Editing a minibinder against an acetyltransferase

Target acetyltransferase: MLNGQYYNAFDQELLKDREIAKQLCKKLNNLEDGSQLERVKIIKTLLQTDQECWIESPFRCDYGYNIEIGDNFYANFGCVILDCNKVKIGDNVKFGPNVQVYTATHPTDVTDRIAGKEMAYPIEIGDNVWIGGSSIILPGVTIGKNTTIGAGSIVTKDIPDNVVAVGNPCRVIKEIN

Starting binder: SDLTPLEELFEILMGEPGITAAQMVEKLRQLARDNPDDPEIQEMAEEAIAVYGDPEFAAFFDSLQ

Predicted starting complex, target first:
Amino acid sequence: MLNGQYYNAFDQELLKDREIAKQLCKKLNNLEDGSQLERVKIIKTLLQTDQECWIESPFRCDYGYNIEIGDNFYANFGCVILDCNKVKIGDNVKFGPNVQVYTATHPTDVTDRIAGKEMAYPIEIGDNVWIGGSSIILPGVTIGKNTTIGAGSIVTKDIPDNVVAVGNPCRVIKEIN
Amino acid sequence: SDLTPLEELFEILMGEPGITAAQMVEKLRQLARDNPDDPEIQEMAEEAIAVYGDPEFAAFFDSLQ
């Protein structure tokens, strides 16, 4: 799974791992108002991290343990991280609402797709990155540090450090000095 | 205000829930009007307006909302 080769998404150990993450996400997403300490505890359990972070509900991921965060990660409501491969997130990263991070894809070959084969490529998001709401980050993308991704962007390729990038497909519109 | 013009630009680009492409353009235009002596903000706003004001992207963006 972690090397980007084909893997069997119906493997029994992976099914169990996803069920654990599903149950934790369900618990997180059903917390009542004012449950800040329990929310943080569930997030740290799901991501297997001691880093300071805050994730608004609803939130979903596939495994949790493939999401590596730096300090002060913030995700607004409606975010999804399909962490079938590593998602490395730096310090002080902020997601707007409904940001979607997809490491997983399916093969274009019909036989492989019917057989249930999937591929997953790692995603890296540098320090101090802001990702605007409703943006989608596709498999294998690296977003450089200090970069801002405008709302509604479809990030199909690597984005350099220190830029503002926006659009579908996402493109650099300005360097930040 | 409490935000630098660049911070205001980033807040606009974060996109509040339900915002349309036309509303994004108007916020970017207002940012430019509020900072007439800041050529970097003028250029950044113009570039972002070109994206959100493009009819094809605007239709796509509005479909996400």

All structures and effects on binding described here are computed predictions, not measurements.

1. The first round, Phe10→Ser/Glu43→Asp/Val51→Phe, is predicted to bind far more loosely than the starting binder, which remains the working design. Phe10 lies against target Trp130, Thr148 and Ile176, Glu43 forms a salt bridge with target Lys174, and Val51 meets target Val166. The variant cannot be placed reliably, so lost aromatic surface, a shorter acid and crowding at position 51 are all possible causes.

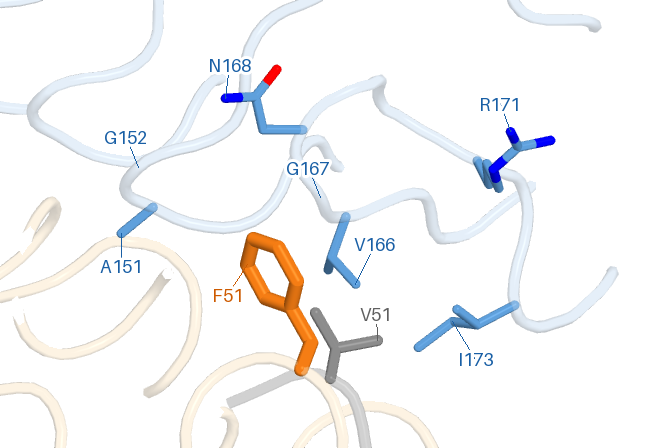
Val51→Phe near target Val166 and Ile173, with the old side chain gray, the new one orange and target residues blue. Here and below, any dashes link polar atoms that lie close in one sampled model; some don't hold up in repeat predictions, and the text doesn't count them.

2. With Leu6→Tyr/Leu13→Gln/Tyr52→Arg, modelled binding ends up far worse. Leu6 only grazes target Ile176, but Leu13 rests on target Thr148 and Gly150, and both its backbone and Tyr52 hydrogen-bond to the backbone of target Ala151. No dependable pose emerges, perhaps because an amide and a charge are costly to bury here.

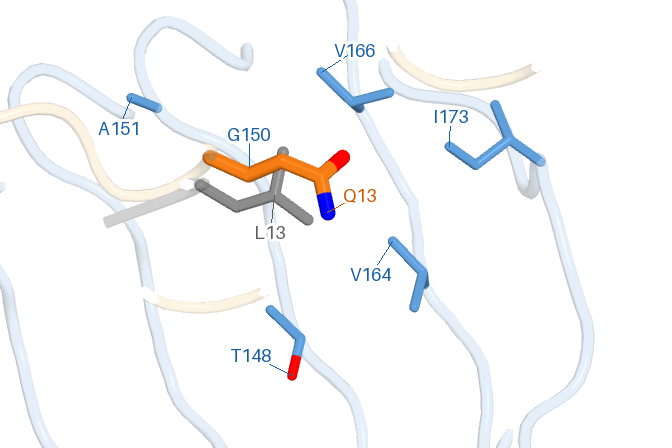
Leu13→Gln, overlaid on the earlier pose, near target Thr148, Gly150 and Ala151.

3. The Tyr52→Gln/Phe61→His variant is expected to bind much less strongly than the working design. Both original rings cover target Ala151, and Phe61 also covers target Gly152. Such small residues leave backbone exposed, which probably suits broad aromatics better than smaller, more polar replacements, although the new contacts are uncertain.

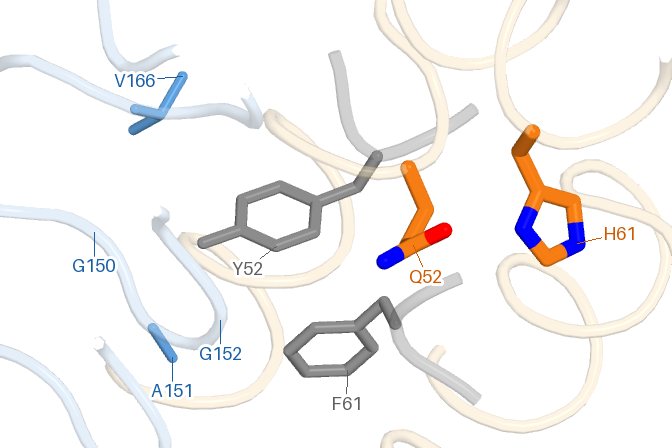
Tyr52→Gln/Phe61→His around target Ala151 and Gly152.

4. Under Met44→Tyr/Phe61→Leu, the computed interaction is strongly disfavoured. Tyr44 keeps methionine's contact with target Lys174 and adds a hydrogen bond to the backbone of target Glu175, whereas Leu61 scarcely reaches target Ala151 and Gly152. Losing the ring's packing may outweigh the new bond, but neither edit is tested alone.

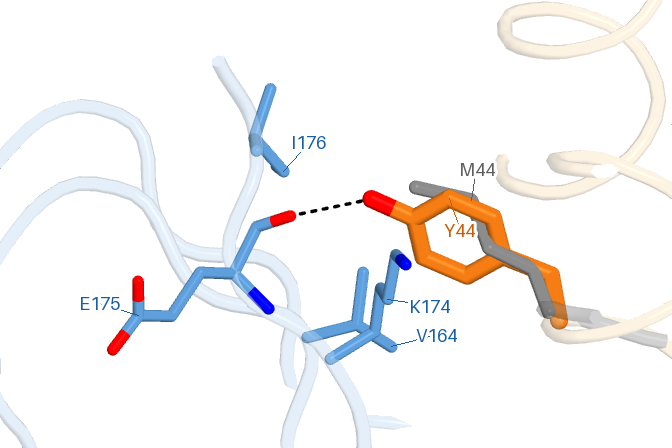
Met44→Tyr beside target Lys174 and Glu175.

5. The prediction for Met14→Leu/Phe57→Thr is greatly reduced binding. Met14 stretches across target Lys94, Trp130, Ile131 and Gly132, with a main-chain hydrogen bond to target Gly133, while Phe57 covers target Gly167 and Asn168. The variant has no trustworthy placement; plausibly the shorter, branched side chains fill these sites poorly.

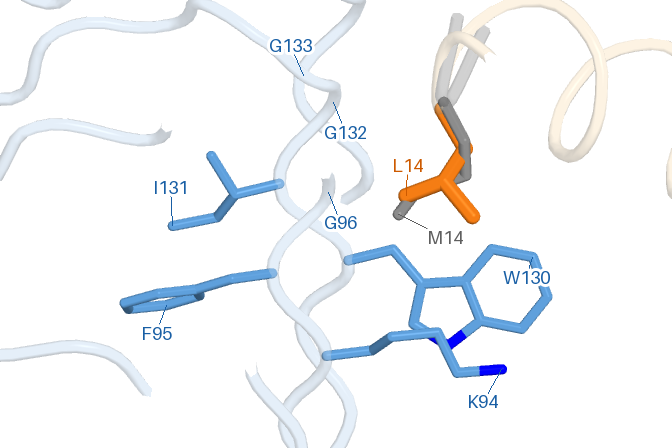
Met14→Leu among target Lys94, Trp130 and Gly133.

6. Introducing Tyr52→Leu/Phe57→Met/Phe60→Ile sharply lowers predicted affinity. The edits remove the hydroxyl available to target Ala151, the ring on target Gly167 and Asn168, and the ring on target Ile154 and Asn168. Greasy side chains alone seem insufficient, though without a reliable pose the three losses cannot be told apart.

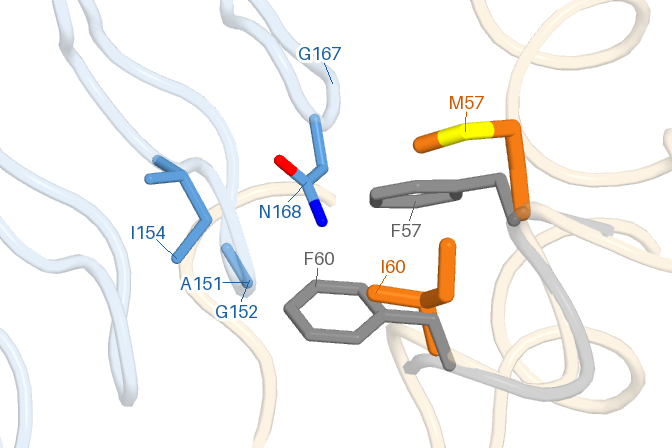
Phe57→Met/Phe60→Ile, overlaid on the earlier pose, near target Ile154, Gly167 and Asn168.

7. Met44→Ile is predicted to bind more tightly and is carried forward. Isoleucine leans on target Lys174 as methionine did, and binder Leu6 now packs properly against target Ile176. A stiffer, branched side chain in helix 3 may help seat this edge of the binder.

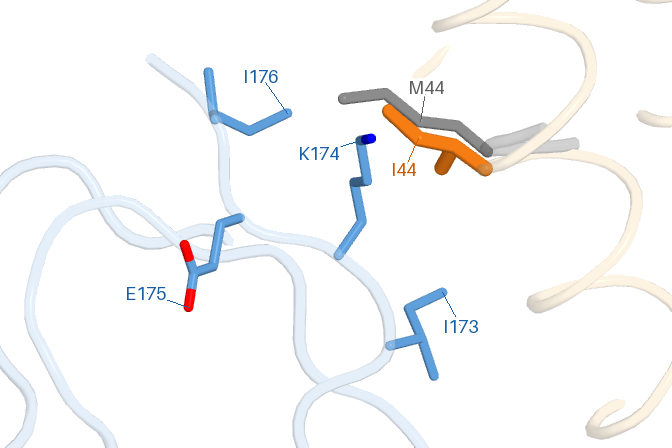
Met44→Ile beside target Lys174 and Ile176.

8. As for Met14→Val/Phe61→Val, modelled binding is far worse than in the new working design. Val14 keeps target Trp130 and the backbone bond to Gly133, but trades target Lys94 and Ile131 for Gly132. Val61 makes no lasting contact. Elsewhere some packing appears, while binder Leu13 loses target Thr148 and binder Phe60 loses target Asn168. Valine is probably too short at one or both sites.

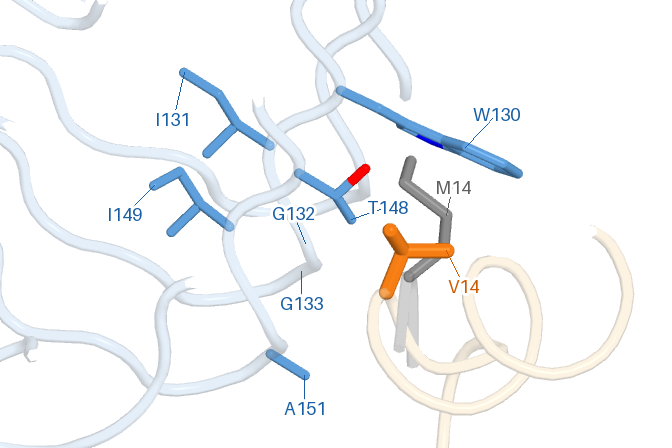
Met14→Val near target Trp130, Gly132 and Gly133.

9. The Met14→Leu/Phe60→Trp variant is expected to bind less strongly. Leu14 retains target Lys94 and the bond to Gly133, but exchanges target Trp130 and Ile131 for Gly96. Trp60 preserves phenylalanine's packing and adds a hydrogen bond to the backbone of target Gly152. The lost packing at position 14 therefore looks the likelier cause.

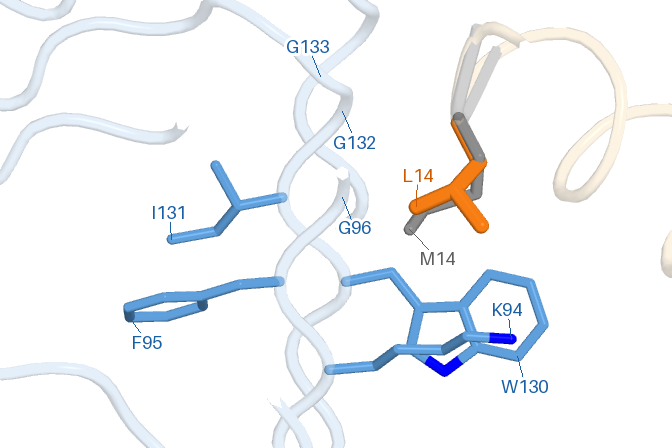
Met14→Leu near target Lys94, Gly96 and Trp130.

10. Under Phe61→Tyr, the computed interaction is essentially unaffected, and the working design keeps Phe61. Tyrosine covers the same target residues, Ala151 and Gly152, and binder Phe57 now also reaches Gly152. This suggests that the six-membered ring matters and the hydroxyl adds little.

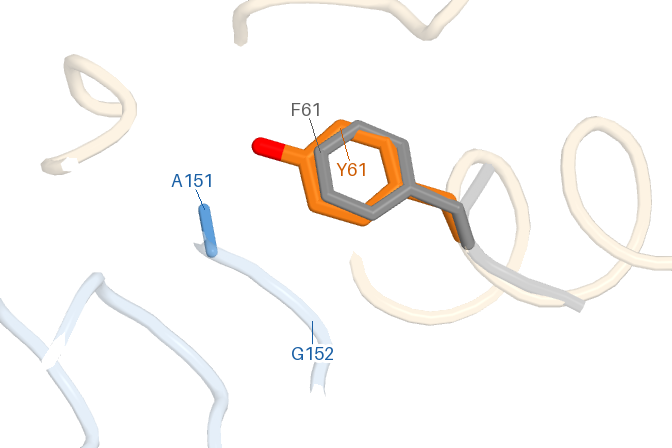
Phe61→Tyr beside target Ala151 and Gly152.

11. The computed verdict on Glu43→Lys/Tyr52→Phe is much weaker binding. Lys43 gives up the salt bridge and packing with target Lys174, as like charges might. Phe52 touches target Val166 but has no hydroxyl for the backbone of target Ala151. Either lost polar interaction could account for the drop.

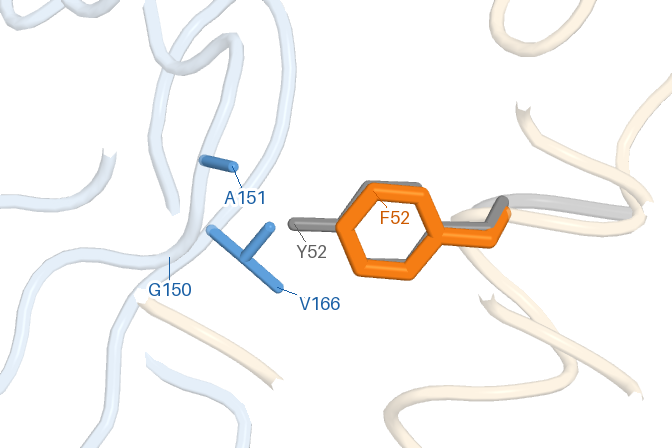
Tyr52→Phe near target Ala151 and Val166.

12. Introducing Glu43→Met/Glu47→Ser greatly lowers predicted affinity, and no convincing pose remains. The glutamates lie against target Lys174 and Ile173 respectively. Methionine cannot replace the salt bridge, and serine offers little nonpolar surface and may weaken helix 3, so both could contribute.

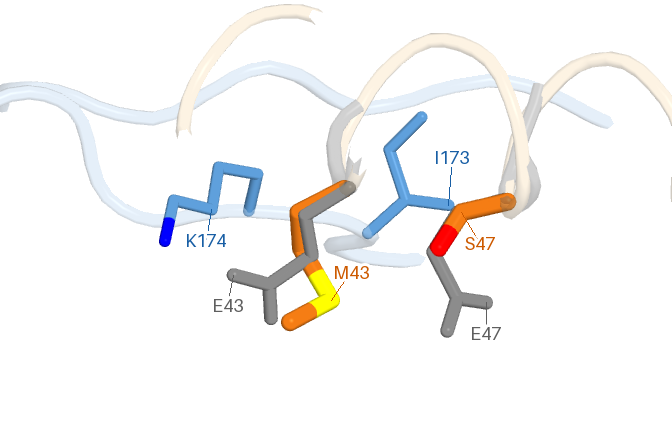
Glu43→Met/Glu47→Ser, overlaid on the earlier pose, near target Ile173 and Lys174.

13. Phe10→Arg/Pro39→Ala/Glu47→Ala is predicted to bind more tightly, and all three edits enter the working design. Where Phe10 simply packed against target Trp130 and Thr148, Arg10 keeps Trp130 and hydrogen-bonds to target Asn128 and Thr148 and to the backbones of Asn128 and Thr147. Ala47 still meets target Ile173, and position 39 stays off the interface. Binder Met14 gains target Phe95, and binder Tyr52 gains target Val166. Arginine's combination of a long stem and polar tip is an attractive explanation, but the alanines may also help helix 3.

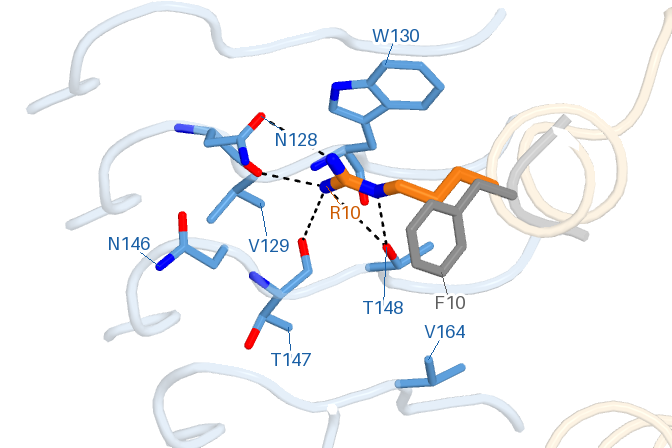
Phe10→Arg among target Asn128, Trp130, Thr147 and Thr148.

14. With Thr4→Ser/Glu11→His/Phe60→Tyr, modelled binding ends up far worse, and the binder docks differently. His11 loses glutamate's salt bridge to target Lys94 and its contact with target Trp130. Tyr60 leaves target Ile154 and Asn168 to hydrogen-bond with target Glu19 and rest against target Gln23. Position 4 has no stable contact either way. With the whole pose changed, these contacts do not identify a cause.

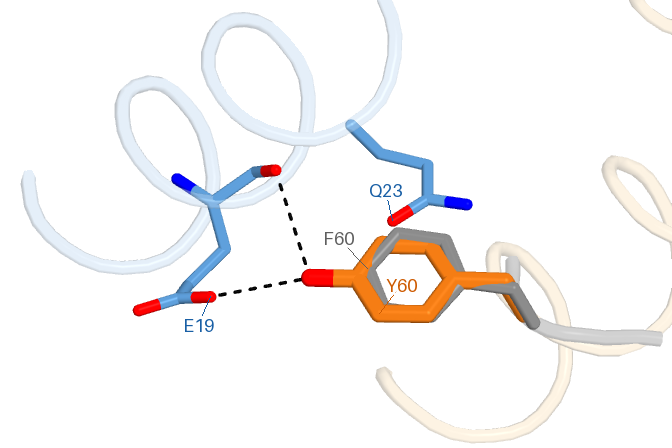
Phe60→Tyr near target Glu19 and Gln23, with the old binder overlaid on the new pose.

15. The Glu11→Val/Tyr52→Lys variant is expected to bind far less strongly, and its placement is uncertain. Valine cannot pair with target Lys94 as Glu11 does. Lysine replaces the tyrosine serving target Ala151 and Val166 with a flexible, charged chain, probably a poor match for that largely nonpolar patch.

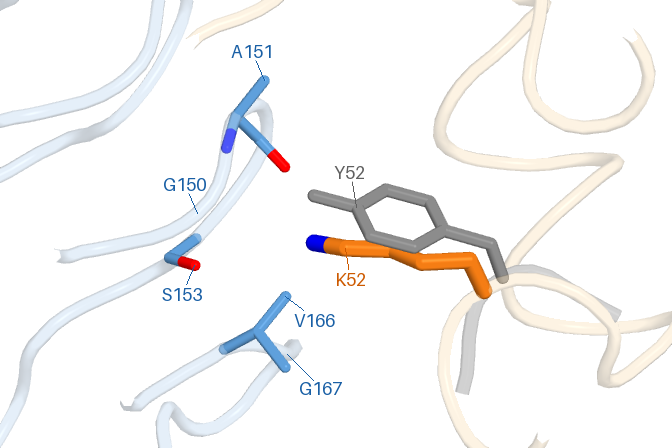
Tyr52→Lys, overlaid on the earlier pose, near target Ala151 and Val166.

16. Under Glu11→His/Gln23→Glu, the computed interaction is favoured, and both edits are kept. His11 stays against target Trp130 without the salt bridge to target Lys94, binder position 23 remains off the interface, and binder Tyr52 loses target Val166. The contacts do not explain the gain. Histidine is evidently tolerable here, which shifts suspicion in round 14 toward its companion edits, especially Phe60→Tyr.

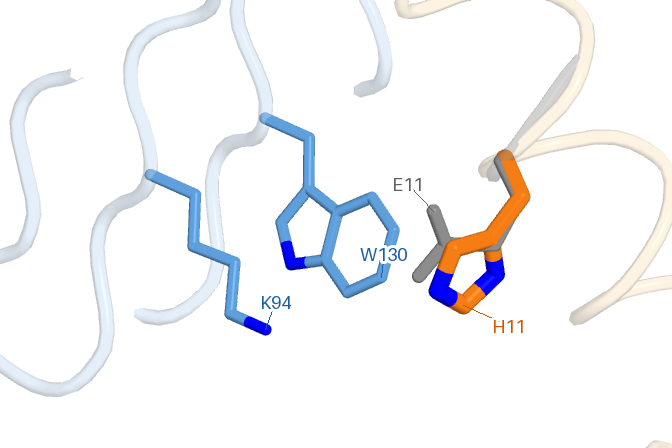
Glu11→His beside target Lys94 and Trp130.

17. The prediction for Leu9→Ile/Phe57→Met/Phe61→Met is greatly reduced binding, with no reliable pose. Leu9 merely brushes target Val164, whereas Phe57 covers target Gly167 and Asn168 and Phe61 covers target Ala151 and Gly152. Flexible methionines probably substitute poorly for flat rings on these loops.

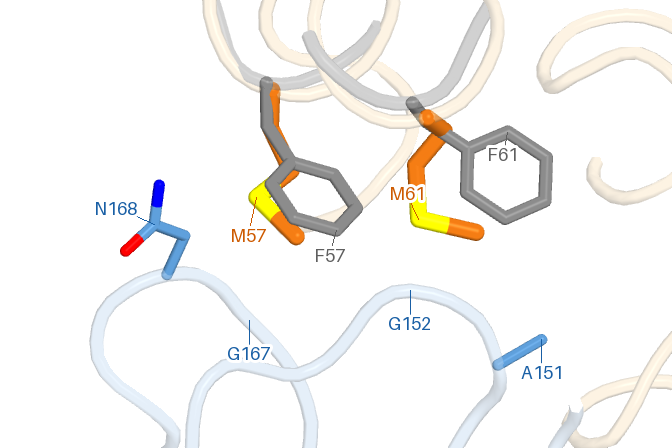
Phe57→Met/Phe61→Met, overlaid on the earlier pose, near target Ala151, Gly152, Gly167 and Asn168.

18. Introducing Leu13→Ala/Phe61→Ser/Leu64→Glu lowers predicted affinity steeply. The edits strip nonpolar packing from target Thr148 and Gly150, from Ala151 and Gly152, and from Ser134 and Gly152, respectively. The variant cannot be positioned with confidence, so lost surface and an added charge both remain candidate explanations.

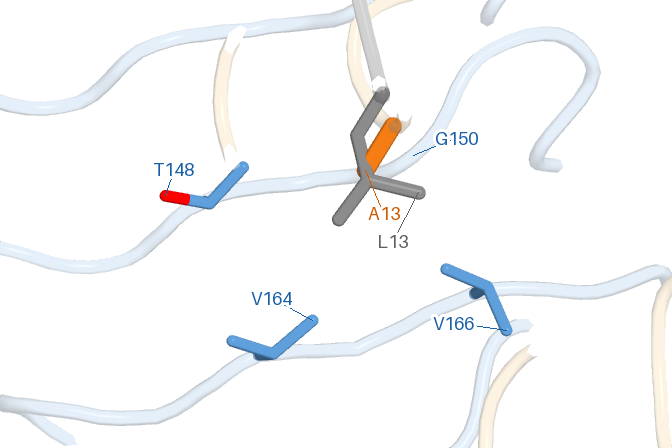
Leu13→Ala, overlaid on the earlier pose, near target Thr148 and Gly150.

The best design comes from round 16 and carries Phe10→Arg/Glu11→His/Gln23→Glu/Pro39→Ala/Met44→Ile/Glu47→Ala. It is predicted to bind far better than the start, with a confidently modelled interface.

Final binder: SDLTPLEELRHILMGEPGITAAEMVEKLRQLARDNPDDAEIQEIAEAAIAVYGDPEFAAFFDSLQ

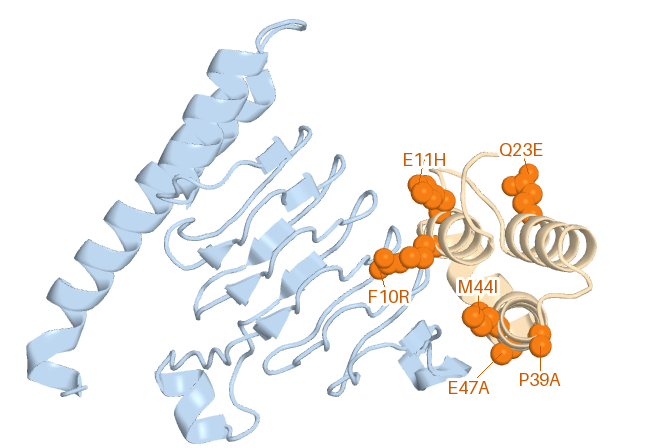
The final complex, with the target pale blue, the binder pale orange and side chains that differ from the start as orange spheres.

The predictions favour a binder that lays nonpolar side chains over the target's glycine-rich loops and hydrogen-bonds to their backbone. In helix 1, that means Leu13 on target Thr148 and Gly150, and a long, unbranched Met14 spanning target Lys94 and Trp130. Arg10 adds polar reach toward target Asn128 and Thr147, while position 11 need not be acidic. In helix 3, they favour Glu43 and Ile44 at target Lys174, compact Ala47 and Val51 on target Ile173 and Val166, and Tyr52 bonded to target Ala151. In helix 4, they favour phenylalanine at 57 and 60 around target Asn168, phenylalanine or tyrosine at 61 over target Ala151 and Gly152, and Leu64 on target Ser134.

The predictions argue against replacing those rings with aliphatic or small polar groups, shortening binder Leu13 or Met14, and giving up binder Glu43 or Tyr52. Only Ile44 and Tyr61 are tested singly, so the other preferences are inferred from combined edits.